The target is a DUF4276 family protein from Vibrio.

Target sequence: MIYILVEGSDDKRFVESVLKPILSKHYSNIKVWEYAKKKDLMIENFLKSITSMGADCLFLADADNNCAEKVKASYLSKFKYLKSDRLYVVLREIEAWYLSGIDENNTHIKLTKKIPDDTSNITKEMFASYFMRLTCTEAKIESLTDFNFALAAKRNSSFNNLISQY

Starting nanobody (residues numbered sequentially along the chain): QVQLVESGGGLVQAGGSLRLSCAASGFTVSDNDMRWYRQAPGKEREWVAAIFKNEGRQYYADSVKGRFTISRDNAKNTVYLQMNSLKPEDTAVYYCNVKIKRANGKWDEYWGQGTQVTVSA

Predicted complex (target, then binder):
């Protein structure tokens, strides 16, 4: 049993579409839980419950404008039941991971420009600029079709760091 | 030969419900990501909902979330759109869509001919 704690619905969609197939080789039951709209006490109590059940945990946090070490330290100081080896920082926002798996040579997506070799600084605003005439939500969903793991790992070190564990 | 045939459209009063069907042939619905789009007169076609292959995860545009439900019946090779709490702004031609990857890596996109939904005030 593993619980995957994510910030919001865009993160949940990505985890369920991309990460769940990999994690299903290691866990018979995978639950994704969104924490952005939860009070810190509620998150801590949930982490405590996971520990008490003897279940595994994976906690994802966006780096935004901070370095991964600072973000990691901040979360570990806030949540007693969060373990450092279960906390992974997304560089820079989840949208960078969505973008990283698009293979320009084999995509149904009409792109406006080439996807960078390094996506670690792609913001939500920059993500939208790569797609021709799609809403942000539609672009994210279309990015998941035929997602290329190897290409994404090459383009984004934080994604590679997570998937290399499994 | 890939074919998508929508049905179930019609005239309904605001607050009413309709269920659209998309009968598919030439491919297996559960092996592909299926989508509903709509196009109102004088507007661009917009995405409404998707049901992903295999486990059947469902995604919705913000304008329909909580009111519409996408589903499928794999035995009938059919995708559905249950539309509840209909509003006049839901008036459109509704299209079923699939994108299928060929062996050479290129993608083909298929559309149904659409079914008209009209919601009166």
């Amino acid at each position: 049993m593993i619980y995957i704690l994510v910030e919001g619905s865009d993160d949940k969609r990505f985890v369920e579409s991309v990460l769940k197939p990999i994690l299903s080789k290691h866990y018979s039951n995978i639950k994704v839980w969104e924490y952005a709209k939860k009070k810190d006490l509620m998150i801590e109590n949930f982490l405590k419950s996971i520990t008490s059940m003897g279940a595994d945990c994976l906690f994802l946090a966006d780096a935004d404008n901070n370095c991964a070490e600072k973000v990691k330290a901040s979360y570990l100081s806030k949540f007693k039941y969060l373990k450092s080896d279960r906390l992974y920082v997304v560089l820079r926002e989840i949208e960078a991971w969505y973008l990283s798996g698009i293979d320009e040579n084999n995509t149904h997506i009409k792109l406006t420009k080439k996807i960078p070799d390094d996506t670690s600084n792609i913001t939500k605003e920059m993500f939208a600029s790569y797609f021709m005439r799609l809403t942000c939500t539609e672009a994210k969903i279309e990015s998941l079709t035929d997602f290329n793991f190897a290409l994404a790992a090459k383009r984004n070190s934080s994604f590679n760091n997570l998937i290399s564990q499994y | 030969q890939v074919q998508l045939v929508e049905s179930g459209g019609g005239l309904v009063q605001a607050g009413g419900s309709l269920r659209l069907s998309c009968a598919a042939s030439g491919f297996t619905v559960s092996d592909n990501d299926m989508r509903w789009y709509r196009q109102a007169p004088g507007k661009e076609r917009e995405w409404v909902a998707a049901i992903f292959k295999n486990e059947g995860r469902q995604y919705y545009a913000d304008s329909v979330k909580g009111r519409f439900t996408i589903s499928r019946d794999n035995a009938k090779n059919t995708v559905y759109l249950q539309m509840n709490s209909l509003k006049p702004e839901d008036t459109a031609v509704y299209y079923c869509n699939v994108k299928i990857k060929r062996a050479n890596g290129k993608w083909d996109e298929y559309w149904g001919q659409g079914t008209q939904v009209t919601v009166s005030a």

All structures and binding changes described here are computed predictions, not laboratory measurements.

## Mutant 1: N54F

Predicted binding is stronger with N54F in the nanobody's CDR2. N54 has no stable contact with the target, whereas F54 rests against P21 in a target helix. The aromatic ring probably helps by covering the nonpolar proline surface. This mutant becomes the current lead.

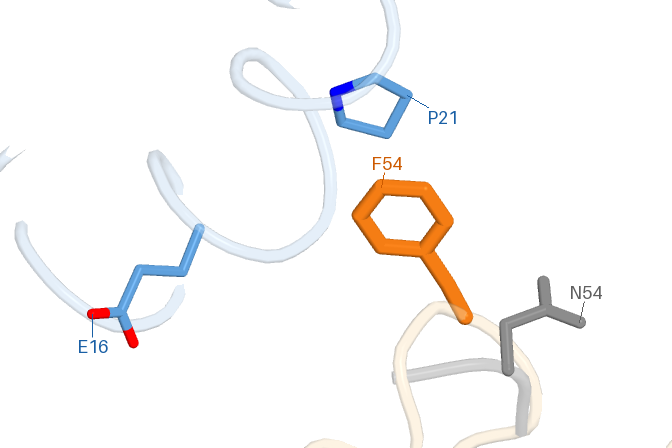
N54F near target E16 and P21, with the old side chain in gray, the new one in orange and target residues in blue. Here and below, any dashes link polar atoms that lie close in one sampled model; the discussion ignores those that don't recur across predictions.

## Mutant 2: Y59I

Y59I, also in CDR2, is predicted to be severely damaging. Y59 lies against target R13 and I141 and hydrogen-bonds to S17. With isoleucine, the complex cannot be modelled reliably, so the new contacts are unknown. A branched side chain lacking any polar group may fit this partly polar site poorly.

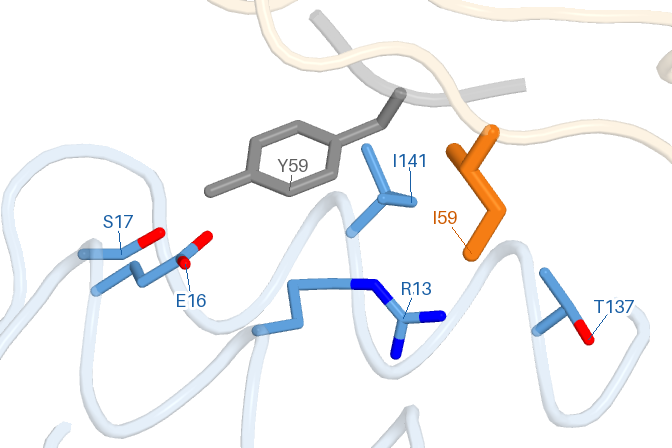
Y59I with target R13, E16, S17, T137 and I141.

## Mutant 3: N104S

N104S in CDR3 is predicted to be tolerated. Asparagine and serine both only graze target N106, so there is little interaction to gain or lose. The current lead keeps N104.

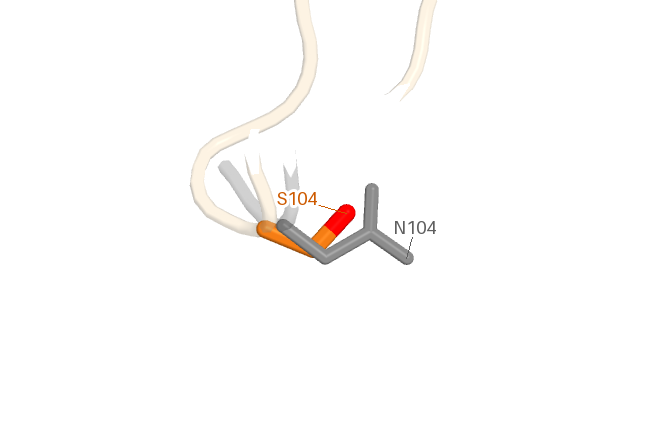
N104S, with no target residue near enough to be drawn.

## Mutant 4: F52W

The CDR2 substitution F52W is predicted to diminish binding. F52 contacts hydrophobic I141 and L144 on the target. Tryptophan keeps L144 but trades I141 for T145, and binder D33 loses its hydrogen bond to T145. The larger ring appears to crowd the site, and a new hydrogen bond from binder R57 to the target's E16 backbone does not compensate.

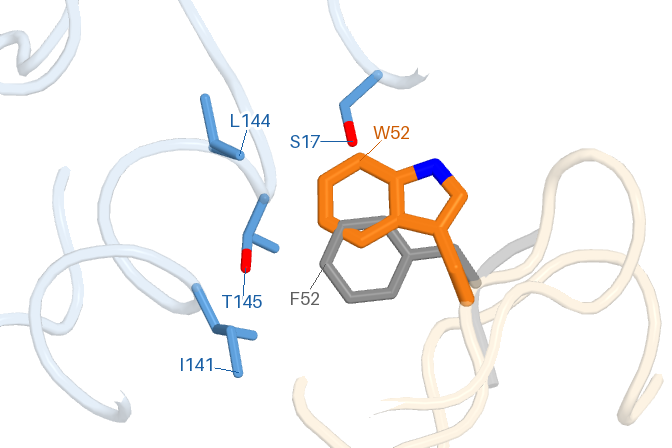
F52W with target S17, I141, L144 and T145.

## Mutant 5: D33G

With D33G in CDR1, predicted binding is weaker. The aspartate hydrogen-bonds to target T145, while glycine makes no lasting contact. The binder also loses R35's packing against E142, F54's contact with P21 and E55's salt bridge to K20. D33 may therefore help position the surrounding interface.

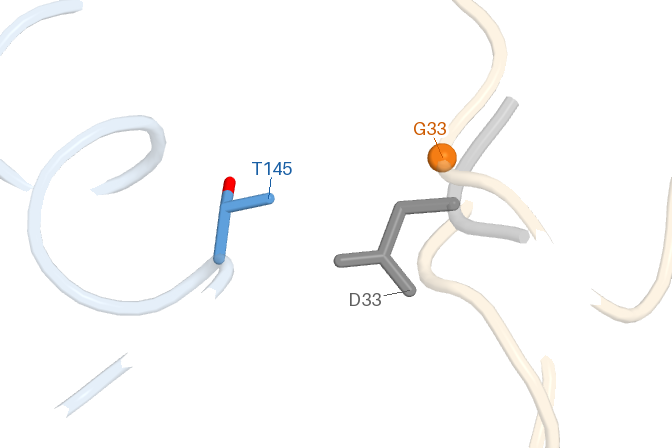
D33G with target T145.

## Mutant 6: F52Y

F52Y is predicted to be damaging. Tyrosine retains phenylalanine's contacts with target I141 and L144 and adds a hydrogen bond to the I141 backbone, so the contacts alone do not explain the decline. Together with F52W, the result suggests that this hydrophobic patch has little tolerance for extra bulk or polarity.

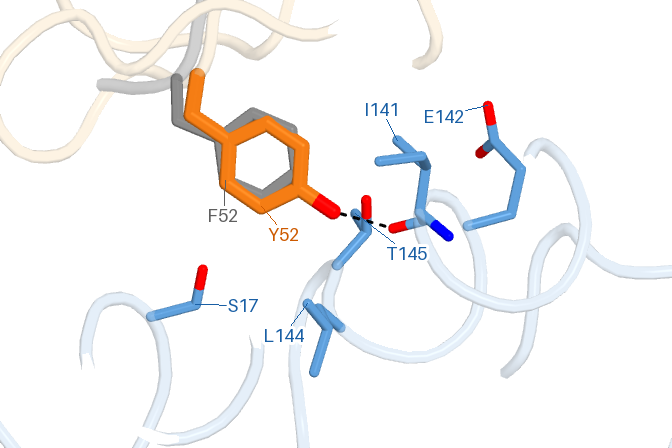
F52Y with target S17, I141, E142, L144 and T145.

## Mutant 7: E55T

Predicted binding is much weaker for E55T in CDR2. In the current lead, E55 lies along target K20 and forms a salt bridge with it. The shorter, uncharged threonine does not hold on to the target, and neighbouring F54 loses P21. The charge pair plausibly anchors this part of the loop to the helix.

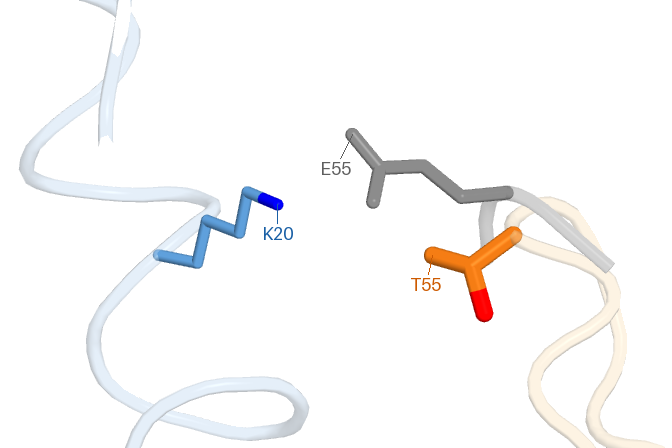
E55T with target K20.

## Mutant 8: A50R

A50R in CDR2 is predicted to diminish binding sharply. Alanine makes only glancing contact with target I141. Arginine presses against I141, hydrogen-bonds to its backbone and to T145, and forms a salt bridge with E142, while binder K53 gains a salt bridge to D146.

However, the binder loses R35's hydrogen bond to T145, F54's contact with P21 and E55's salt bridge to K20. The long arginine probably competes with R35 for the same partners and displaces CDR2.

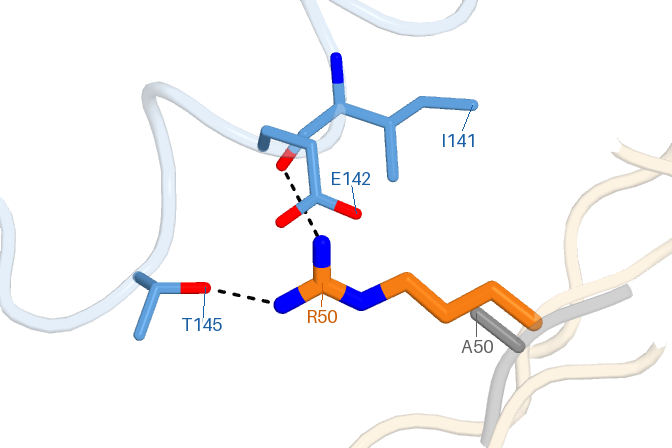
A50R with target I141, E142 and T145.

## Mutant 9: R35N

The CDR1 substitution R35N is predicted to be highly damaging. R35 rests against target E142, pairs with its charge and hydrogen-bonds to T145. No dependable binding geometry emerges for the mutant. Asparagine likely lacks both the reach and the positive charge that this acidic site favors.

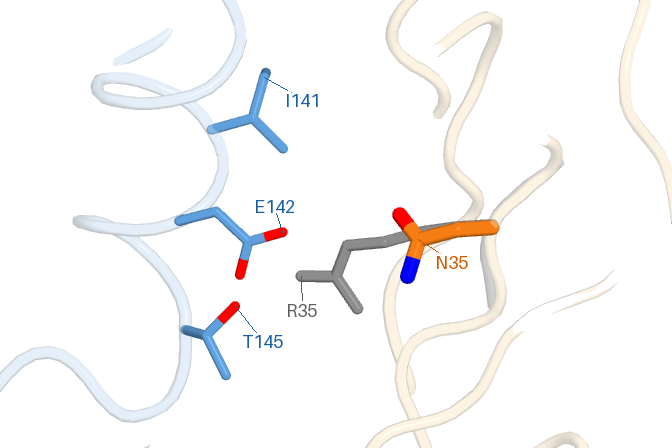
R35N with target I141, E142 and T145.

## Mutant 10: R57S

R57S in CDR2 gives weaker predicted binding. R57 contacts target E16 and forms a salt bridge with it, though it also sits near the like-charged K20. Serine removes that potential repulsion but makes no persistent contact, and seems too small to engage the helix.

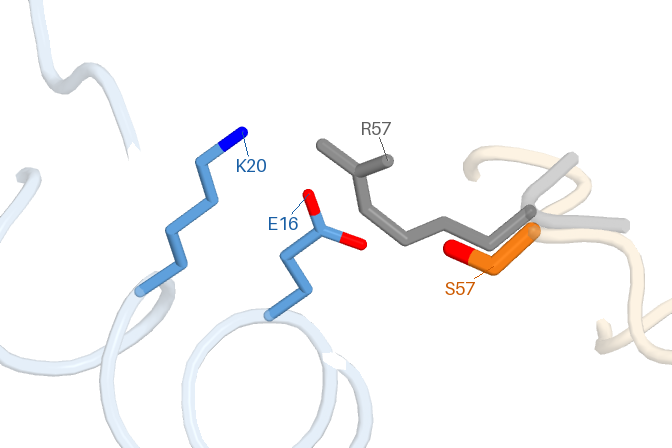
R57S with target E16 and K20.

## Mutant 11: Y59L

Predicted binding is far weaker with Y59L. Leucine still touches target R13 and I141 but cannot make tyrosine's hydrogen bond to S17. Elsewhere, the binder's D33 loses T145, F52 loses I141 and F54 loses P21, while K53 gains a salt bridge to D146 and K101 a hydrogen bond to N106. This pattern suggests that the nanobody shifts on the target and, with Y59I, that purely aliphatic side chains do not suit position 59.

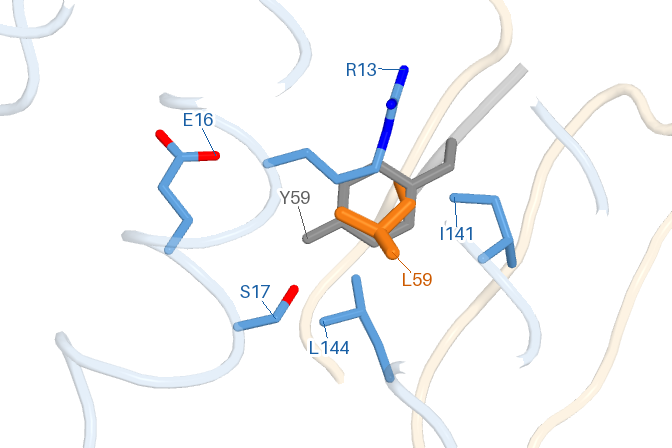
Y59L with target R13, E16, S17, I141 and L144.

## Mutant 12: K101R

K101R in CDR3 is predicted to diminish binding. Lysine and arginine both form a salt bridge with D146 in a target loop, so the contacts offer no explanation. Conserving charge does not guarantee an equivalent fit.

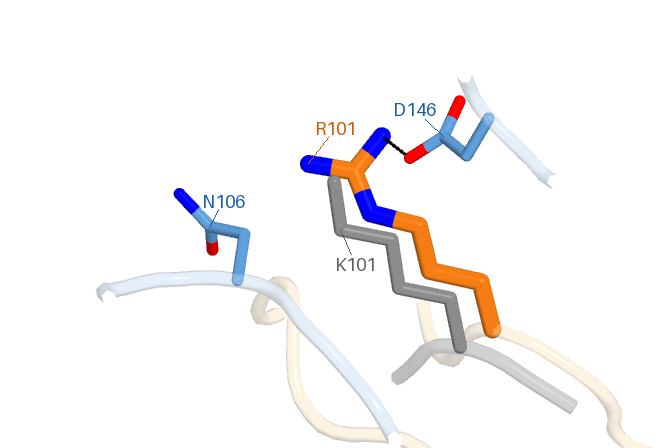
K101R with target N106 and D146.

## Mutant 13: Y59N

Y59N is predicted to be tolerated, with no clear advantage. Asparagine keeps the contacts with target R13 and I141 and hydrogen-bonds to R13 in place of S17. Thus neither an aromatic ring nor the bond to S17 appears essential, and polarity may be what separates asparagine from the similarly sized leucine. The current lead retains Y59.

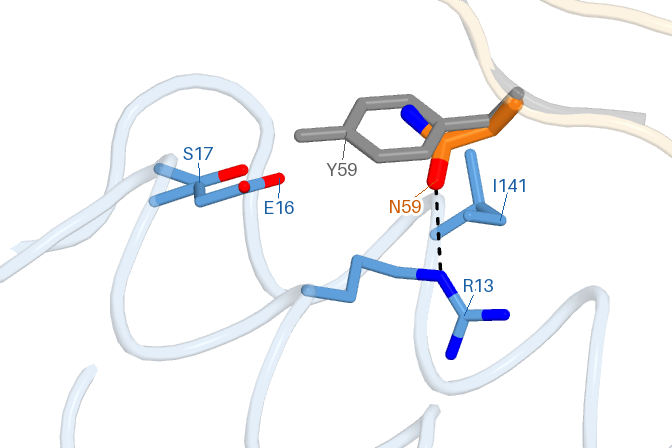
Y59N with target R13, E16, S17 and I141.

## Mutant 14: D31S

D31S in CDR1 leaves predicted binding essentially unchanged. Neither residue has a stable contact with the target, which probably explains why removing the charge matters so little. The substitution is not carried forward.

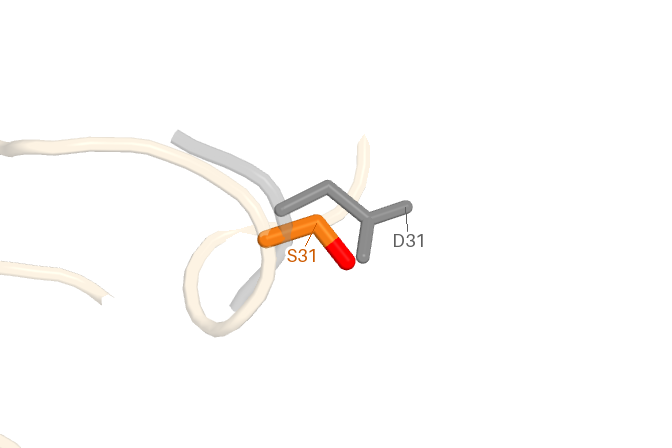
D31S, with no target residue within drawing range.

## Mutant 15: Y59H

Y59H is predicted to boost binding. Histidine lies against target R13 and I141, as tyrosine does, without the hydrogen bond to S17. These contacts do not account for the gain, although a compact, polar ring may suit a site bordered by both a charged and a hydrophobic residue. N54F+Y59H becomes the current lead.

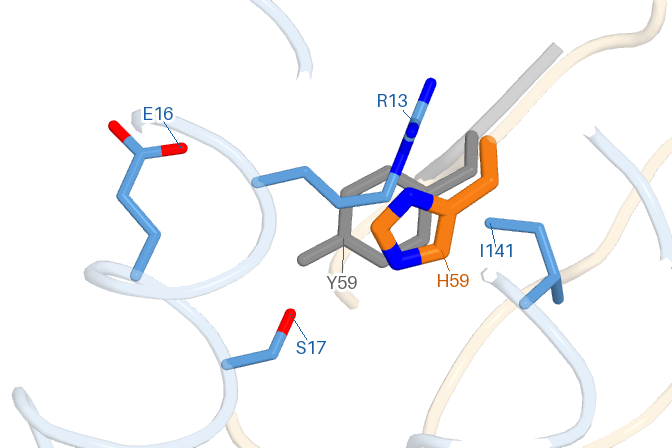
Y59H with target R13, E16, S17 and I141.

## Mutant 16: N104S

Repeated on the current lead, N104S is again predicted to be neutral. Serine, like asparagine, only brushes target N106. Binder K101 loses its packing against D146, with no evident cost. N104 is kept.

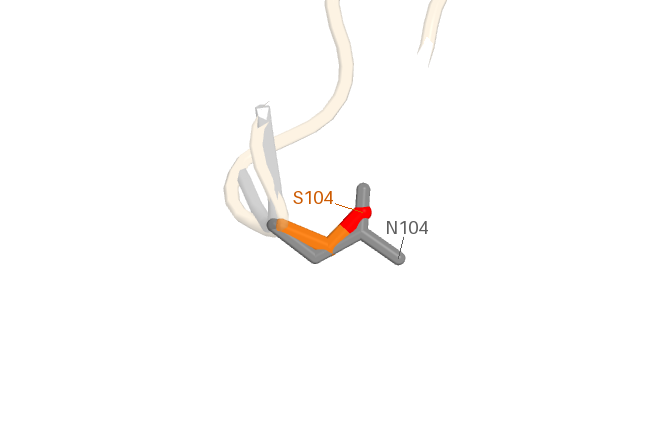
N104S, with no target residue close enough to appear.

## Mutant 17: R57L

R57L is predicted to be advantageous. Leucine gives up arginine's salt bridge to target E16, but lies against both E16 and S17 and places no positive charge beside K20. Serine also removes the charge yet weakens predicted binding, so the benefit probably depends on keeping enough bulk against the helix. The substitution joins the current lead.

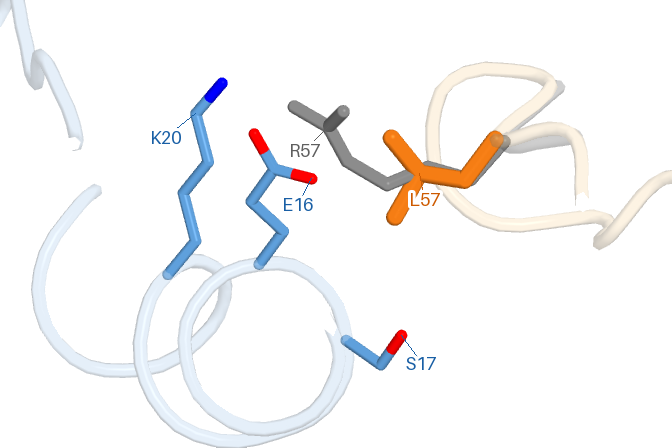
R57L with target E16, S17 and K20.

## Final design

The best design is N54F+R57L+Y59H, with all three substitutions in CDR2. Its predicted binding is much stronger than that of the starting nanobody, and its interface is modelled with confidence.

Final sequence: QVQLVESGGGLVQAGGSLRLSCAASGFTVSDNDMRWYRQAPGKEREWVAAIFKFEGLQHYADSVKGRFTISRDNAKNTVYLQMNSLKPEDTAVYYCNVKIKRANGKWDEYWGQGTQVTVSA

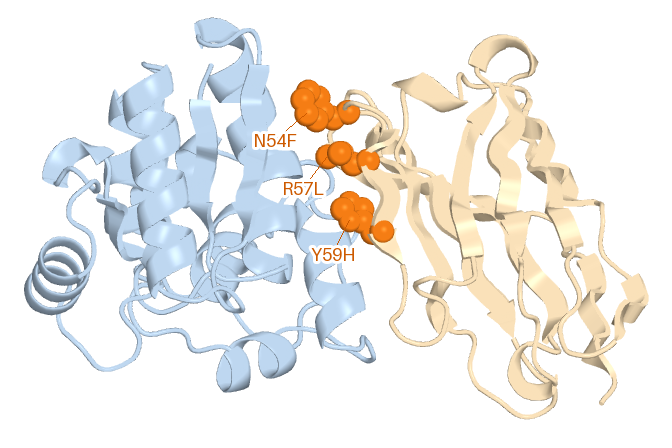
The final complex, with the target in pale blue, the binder in pale orange and side chains that differ from the start as orange spheres.

## What the target favors in a binder

Along the target's helical surface from R13 to P21, the predictions favor close packing by CDR2 and selective use of charge. Binder F54 covers K20 and P21, E55 supplies a negative charge opposite K20, and L57 provides uncharged bulk against E16 and S17. Position 59 favors a side chain with a polar group. Histidine is the best tested, and in the final model it contacts I141 and hydrogen-bonds to R13.

Around target I141 and L144, the predictions favor phenylalanine at binder position 52 and the small alanine at 50. The adjacent polar patch calls for R35 to engage E142 and T145, D33 to hydrogen-bond to T145, and lysine at 101 to pair with D146.

Other binder contacts are present in the model but untested by substitution. In the framework, Y37 hydrogen-bonds to target E138, E44 pairs with R133, and W47 covers T137, E138 and I141, while K65 sits near the like-charged R13. In CDR3, K99 pairs with E142 and touches H108, and W107 lies across the target loops at N106 to H108 and T145 to D146.

The predictions argue against aliphatic residues at binder position 59, larger aromatics at 52, arginine at 50 or 101, serine at 57, and removal of the charged side chains at 33, 35 and 55. Serine at peripheral positions 31 and 104 makes little difference. New hydrogen bonds and salt bridges bring no predicted benefit in the mutants where established contacts are displaced.